Interviewer: The target is the allergen Tha p 1 from Thaumetopoea pityocampa: GETYSDKYDTIDVNEVLQSERLLKGYVECLLDKGRCTPDGKELKDTLPDALEHECSKCTEKQKSGADTVIRHLVNKRPELWKELAVKYDPENIYQERYKDRLESVKEH

The starting binder is: NVMKDFAELVLRKLKEAGTNPEGVKKIIELIKKFLEEQAAKGKPDISEQSAQDLYDIIEEFKRMLSDPENAQDRLEYILRFIEDAIADQ

Here is the predicted structure of the unmutated complex.
Amino acid sequence: GETYSDKYDTIDVNEVLQSERLLKGYVECLLDKGRCTPDGKELKDTLPDALEHECSKCTEKQKSGADTVIRHLVNKRPELWKELAVKYDPENIYQERYKDRLESVKEH
Amino acid sequence: NVMKDFAELVLRKLKEAGTNPEGVKKIIELIKKFLEEQAAKGKPDISEQSAQDLYDIIEEFKRMLSDPENAQDRLEYILRFIEDAIADQ
Repeated sequence: GETYSDKYDTIDVNEVLQSERLLKGYVECLLDKGRCTPDGKELKDTLPDALEHECSKCTEKQKSGADTVIRHLVNKRPELWKELAVKYDPENIYQERYKDRLESVKEH
Repeated sequence: NVMKDFAELVLRKLKEAGTNPEGVKKIIELIKKFLEEQAAKGKPDISEQSAQDLYDIIEEFKRMLSDPENAQDRLEYILRFIEDAIADQ
């Protein structure tokens, strides 16, 4: 089926996650609190659709990247996870819909 | 402050270069040389975070060079990145 653009699939999500300034830059872009890189704008524009459809239109690299990012935010940066959830999931629809998957990524 | 002085120099040179690829390439080499000089010291003048900021700036410049269609948007992002790094000093 149809997938989102793969133009920015070369970006290394681990590099972003390990840099406080890069990570905060992407988060601020997503929260409309800062300027977006072209790749950040693409992420922002596709995120609501990906949430609604469980990333069904994501490339395999995008799915793997999303998993890596979600694990990091939930486990290492829960404050950022909460801010993003307030904006993109204010009624807690997606966290409830995907709760078993989210529980499986949490570290105990 | 060594990092603040250097980042301000980079900022000035970037404002002069704009999106010009040769100007940007010269700035990349300037940053690389500065990082090499800091790494050679037994006691570097800049923090590990500052060094990471400079490596991140180099990577953003490389993305700018490889994405000329969006060079202006990337320039504006990098200018802000550098300004924020200066402000944190």

Designer: All structures and binding outcomes here are computed predictions, not laboratory measurements.

Interviewer: What does D to S at position 88, in the binder's fourth helix, do?

Designer: The starting binder has no reliable placement on the target, so D88 has no contacts to assign. The mutant is an equally poor predicted binder, also unplaced. The start remains our template, the best design so far.

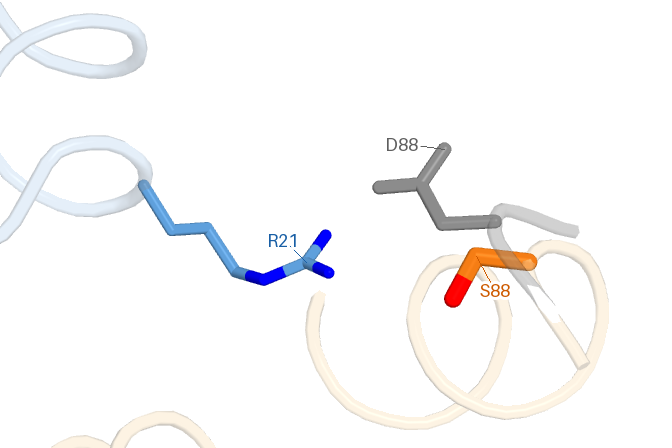
D to S at position 88 with target R21, showing the old side chain in gray, the new in orange and the target in blue. Each close-up shows one of several predicted models, with close polar atoms joined by dashes; only those that persist from model to model count as bonds in the text.

Interviewer: And A to Q at position 85, in the same helix?

Designer: A85 likewise has no assignable partner. Predicted binding stays just as poor, and the longer, polar side chain brings no dependable pose.

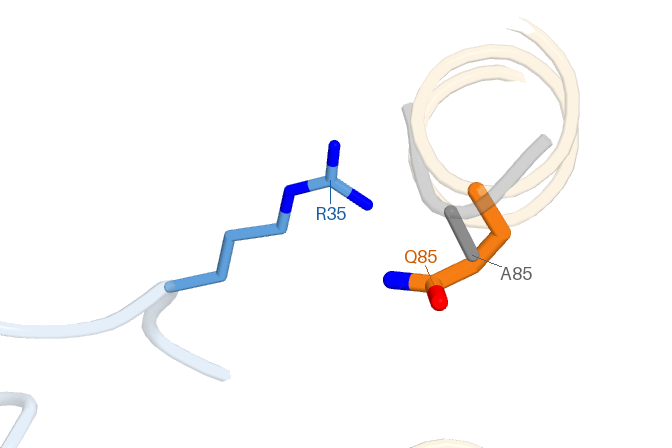
A to Q at position 85 with target R35, the old binder overlaid on the new pose.

Interviewer: What about R to W at position 63, in helix 3, with D to W at position 67, in the following loop?

Designer: Their original contacts are unknown. There is no predicted gain, and with these aromatics the docking remains uncertain.

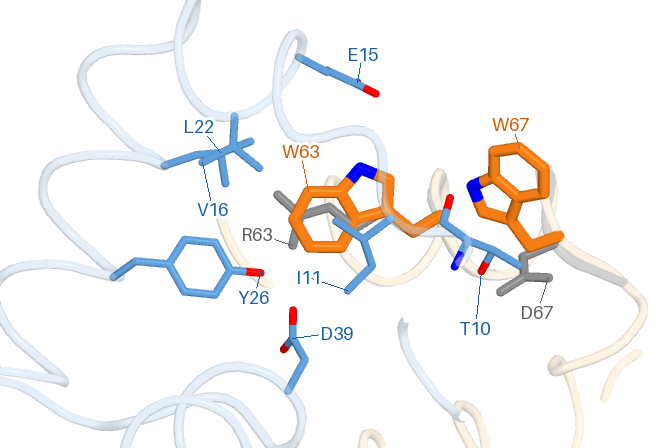
R to W at position 63 and D to W at position 67 with target I11, E15 and Y26, the old binder overlaid on the new pose.

Interviewer: Suppose helix 3 takes D to Y at position 53 and D to S at position 56.

Designer: Neither aspartate can be located against the target. Predicted binding is as weak as before, and removing these charges leaves the pose unresolved.

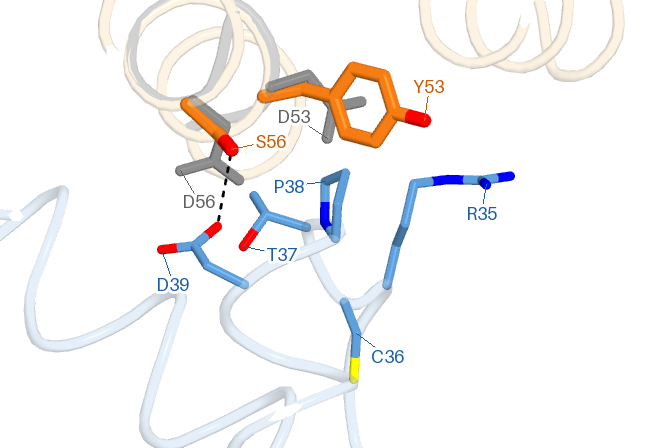
D to Y at position 53 and D to S at position 56 with target R35 through D39, the old binder overlaid on the new pose.

Interviewer: How about D to Q at position 56, E to H at position 60 and F to L at position 81?

Designer: These span helices 3 and 4, again without defined partners. The mutant is no better a predicted binder and finds no convincing placement, so the template stands.

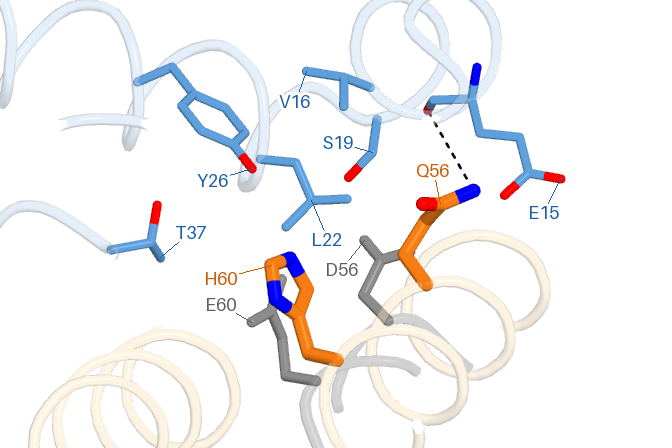
D to Q at position 56 and E to H at position 60 with target S19, L22 and Y26.

Interviewer: What happens with E to I at position 59, S to L at position 66 and R to G at position 80?

Designer: E59 and S66 in helix 3 and R80 in helix 4 have no assignable contacts. This is a large predicted gain, and the mutant becomes the template. The binder now has a credible pose: its I59 rests against target E15, G80 grazes target R35, and L66 has no consistent partner. Removing an acid near E15 and a base near R35 may relieve repulsion between like charges, but no substitution can be credited alone.

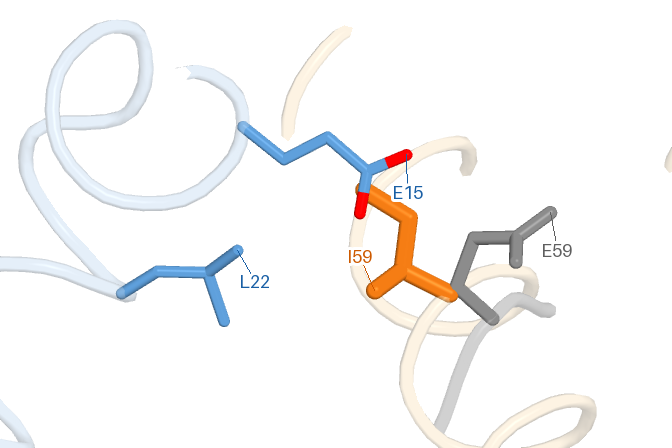
E to I at position 59 with target E15 and L22.

Interviewer: And D to W at position 56 with F to D at position 81?

Designer: Binder D56 hydrogen-bonds to target S19 and touches L22, while binder F81 lies against target R21 and L22. The pair is expected to reduce affinity greatly, and the reliable pose disappears. Crowding by tryptophan or a charge beside the target's leucine could be responsible.

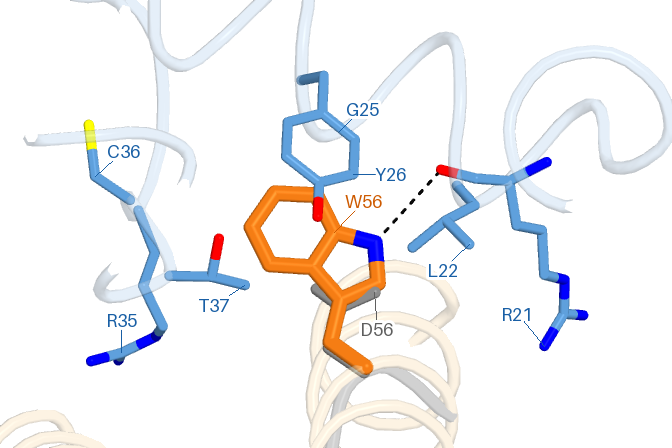
D to W at position 56 with target R21, L22 and Y26, the old binder overlaid on the new pose.

Interviewer: What of E to L at position 60 and R to K at position 63, both in helix 3?

Designer: E60 contacts target L22, and R63 makes a salt bridge to target E15 and a hydrogen bond to Y26. The mutant is a slightly better predicted binder, and both substitutions are kept. L60 still meets target L22, while K63 retains the Y26 bond and trades E15 for packing against I11. Leucine plausibly suits a hydrophobic neighbor better than glutamate does, though its effect is not isolated.

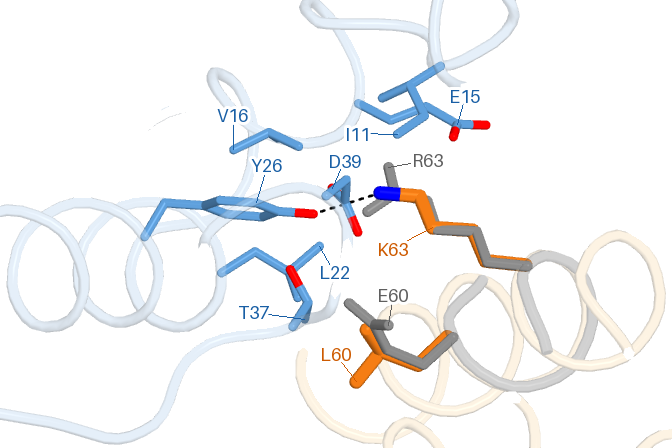
E to L at position 60 and R to K at position 63 with target I11, E15, L22 and Y26.

Interviewer: How does D to A at position 56 fare?

Designer: D56 still bonds to target S19 and touches L22. Alanine gives a predicted loss. It keeps the L22 contact but not the hydrogen bond, and binder Q52 shifts from target S19 to Q18. A weaker hold on S19 may matter, although contacts rearrange elsewhere too.

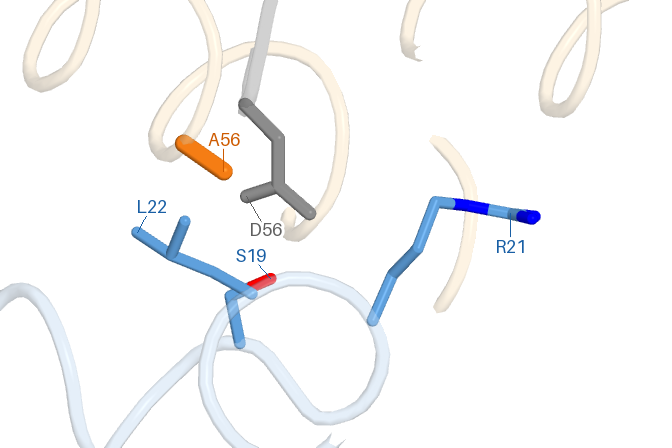
D to A at position 56 with target S19, R21 and L22.

Interviewer: And Q to Y at position 52, a helical turn earlier?

Designer: Q52 sits against target S19. The substitution is expected to reduce affinity slightly. Tyrosine finds no lasting contact, and the salt bridge to target R35 passes from binder D84 to E76. The ring may fit this polar spot less readily than flexible glutamine.

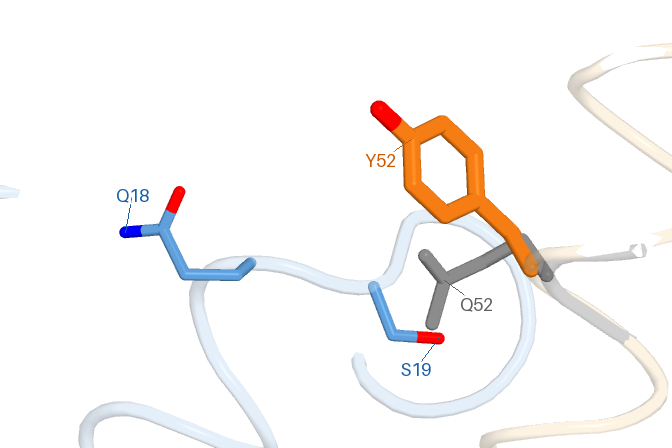
Q to Y at position 52 with target Q18 and S19.

Interviewer: What does I to K at position 59 do?

Designer: I59 leans on target E15. Predicted affinity is about unchanged, so isoleucine stays. Lysine keeps the packing and adds a salt bridge to E15, but binder K63 loses target I11 and Y26, and binder Q52 loses target S19. These changes may cancel out.

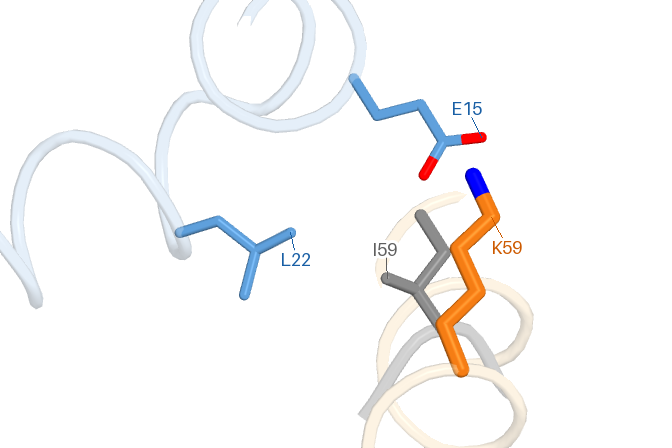
I to K at position 59 with target E15 and L22.

Interviewer: And K to F at position 63?

Designer: K63 touches target I11 and hydrogen-bonds to Y26. There is no appreciable predicted gain or loss, and the template stays. Phenylalanine lies against target I11 and V16, so hydrophobic packing may substitute for the hydrogen bond.

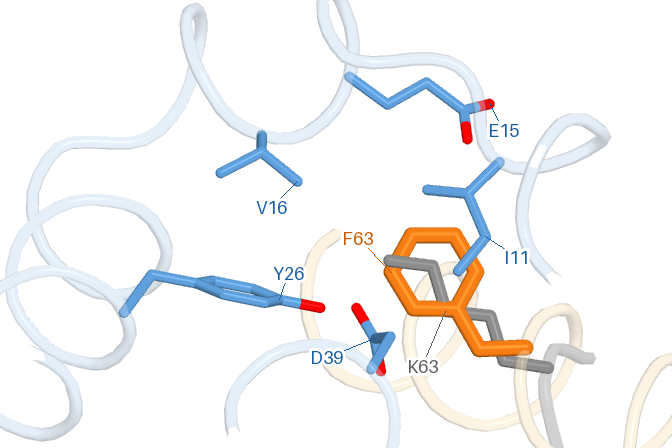
K to F at position 63 with target I11, V16 and Y26.

Interviewer: Suppose we combine A to K at position 40, S to Q at position 50 and K to L at position 63.

Designer: A40 in helix 2 and S50 in helix 3 have no persistent target contact, whereas K63 meets target I11 and Y26. This is a poorer predicted binder. L63 keeps only I11, and the other two remain unengaged. Phenylalanine gives up the Y26 bond without penalty, so that loss alone does not explain the result.

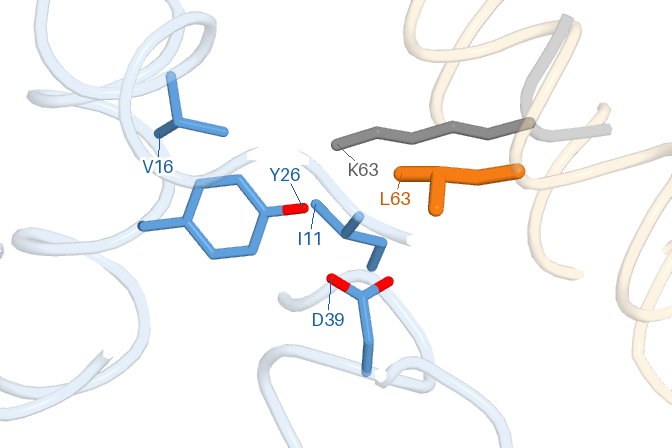
K to L at position 63 with target I11, V16 and Y26.

Interviewer: What about D to E at position 53, Y to E at position 77 and A to E at position 85?

Designer: D53 packs and forms a salt bridge with target R21. In helix 4, Y77 covers target loop residues R35, C36 and T37, and A85 brushes target R21. The result is a slight predicted loss. E53 keeps only the bridge, E77 just reaches target T37, and E85 has no stable partner. Losing the ring's broad packing is one plausible cause.

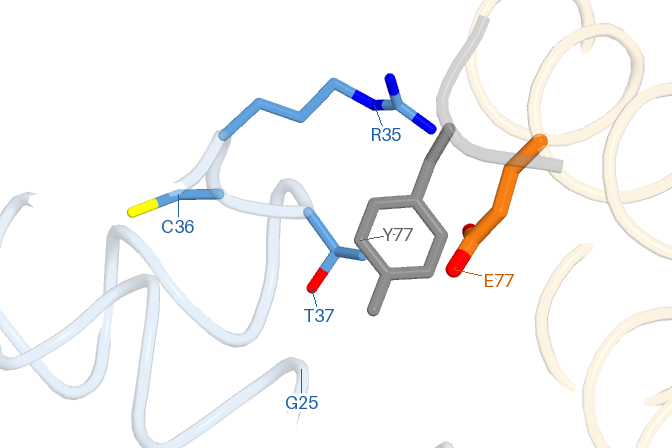
Y to E at position 77 with target R35, C36 and T37.

Interviewer: And D to E at position 53 with N to Q at position 70 and F to E at position 81?

Designer: D53 pairs with target R21, loop residue N70 bonds to target Y8 and touches P38, and F81 covers target R21 and L22. Together the substitutions are expected to reduce affinity. E53 keeps its bridge and Q70 only the P38 contact. E81 forms salt bridges with target R21 and R35, plus a backbone hydrogen bond with R21. These polar links may not repay the lost aromatic packing, though the other substitutions could contribute.

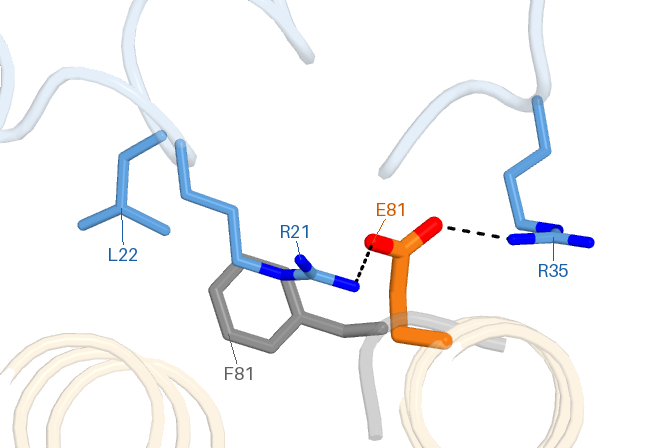
F to E at position 81 with target R21, L22 and R35.

Interviewer: How does E to Q at position 69, in the binder's loop, fare?

Designer: E69 makes a salt bridge with target K7. Predicted binding hardly moves, so the template stays. Glutamine hydrogen-bonds to the same lysine, suggesting that the charge is dispensable.

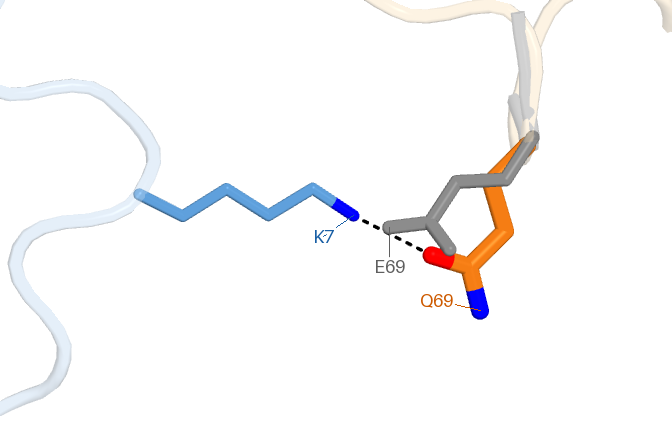
E to Q at position 69 with target K7.

Interviewer: What about D to G at position 56?

Designer: D56 has its hydrogen bond to target S19 and its contact with L22. Glycine is expected to enhance affinity slightly and enters the template. It only skims those residues, but binder Q52 gains a backbone hydrogen bond with target S19, and binder K62 and L66 reach target I11. Alanine also removes the acid yet gives a predicted loss, so perhaps having no side chain lets the helix settle differently.

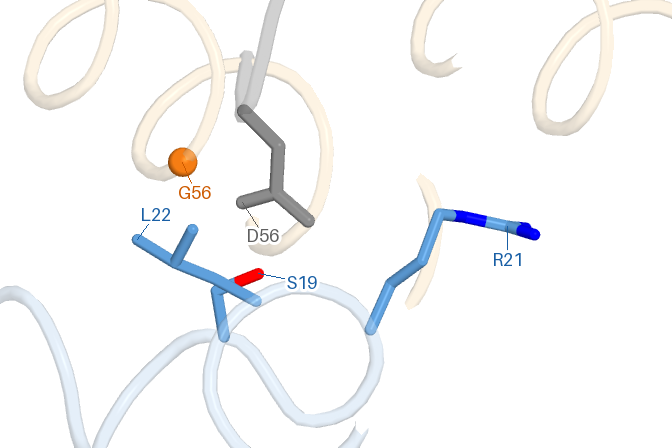
D to G at position 56 with target S19, R21 and L22.

Interviewer: And R to S at position 74, in helix 4?

Designer: R74 hydrogen-bonds to target Y8, rests on P38 and forms a salt bridge with D39. The mutant is a slightly better predicted binder and becomes the template. Serine scarcely reaches target P38, but binder K63 now packs against target D39, and binder Y77 regains target C36. The smaller residue may leave its neighbors room to fit.

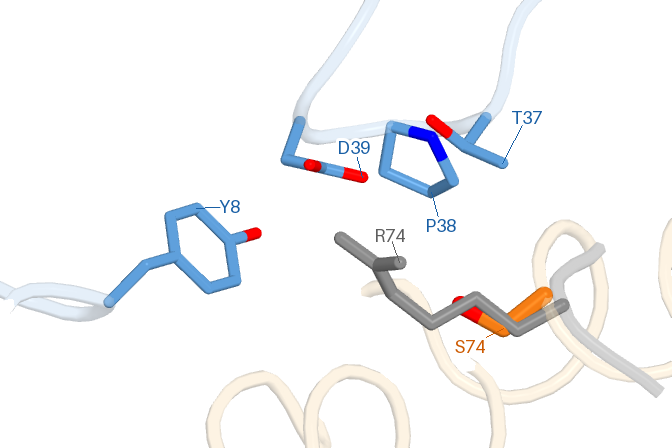
R to S at position 74 with target Y8, P38 and D39.

Interviewer: What comes of K to V at position 63 with L to Y at position 66?

Designer: Both touch target Y8 and I11. K63 also bonds to target Y26 and meets D39 through packing and a salt bridge. Predicted affinity is essentially level, so neither substitution is kept. V63 preserves the packing without the polar links, while Y66 contacts target T10 and I11 and hydrogen-bonds to T10, possibly compensating.

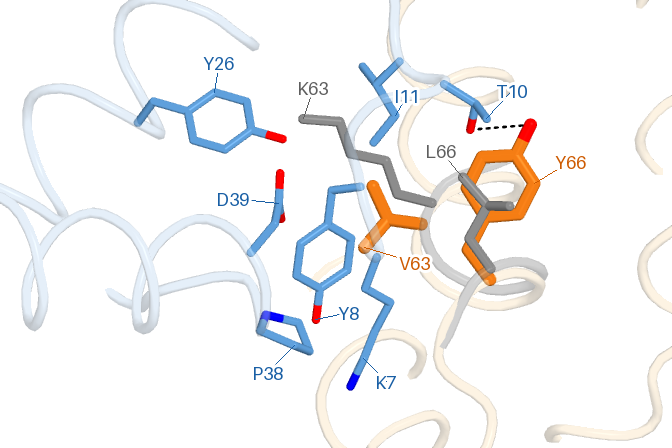
K to V at position 63 and L to Y at position 66 with target Y8, T10, I11 and D39.

Interviewer: Which design ranks highest overall?

Designer: The one carrying G56, I59, L60, K63, L66, S74 and G80, a far better predicted binder than the start, with a confidently modelled interface: NVMKDFAELVLRKLKEAGTNPEGVKKIIELIKKFLEEQAAKGKPDISEQSAQDLYGIIILFKKMLLDPENAQDSLEYILGFIEDAIADQ

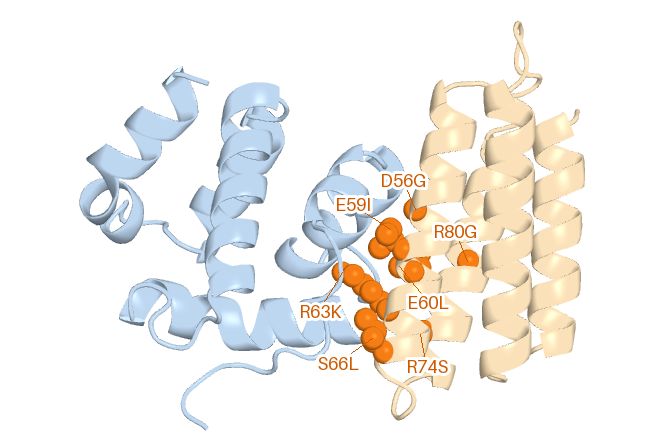
The final complex, with the target pale blue, the binder pale orange and side chains that differ from the start as orange spheres.

Interviewer: So what does this target want from a binder?

Designer: The predictions favor a hydrophobic center, with binder I59, L60 and F81 around target L22, and an aromatic Y77 across the target loop from R35 to T37. Binder K62, K63 and L66 cover target I11, and binder N70 meets target P38. Position 63 appears to need packing more than charge. Polar residues border these patches: binder Q52 bonds with target S19, acidic D53 and D88 pair with target R21, and binder D67 pairs with target K7.

They also favor small residues in places: glycine at 56 and serine at 74, each by a slight margin, and glycine at 80, though only as part of a combination. They argue against alanine at 56, tyrosine at 52 and, on the evidence of combined substitutions, acids replacing the rings at 77 and 81. Like charges facing target E15 and R35 are probably best avoided, and an added salt bridge does not by itself promise a predicted gain.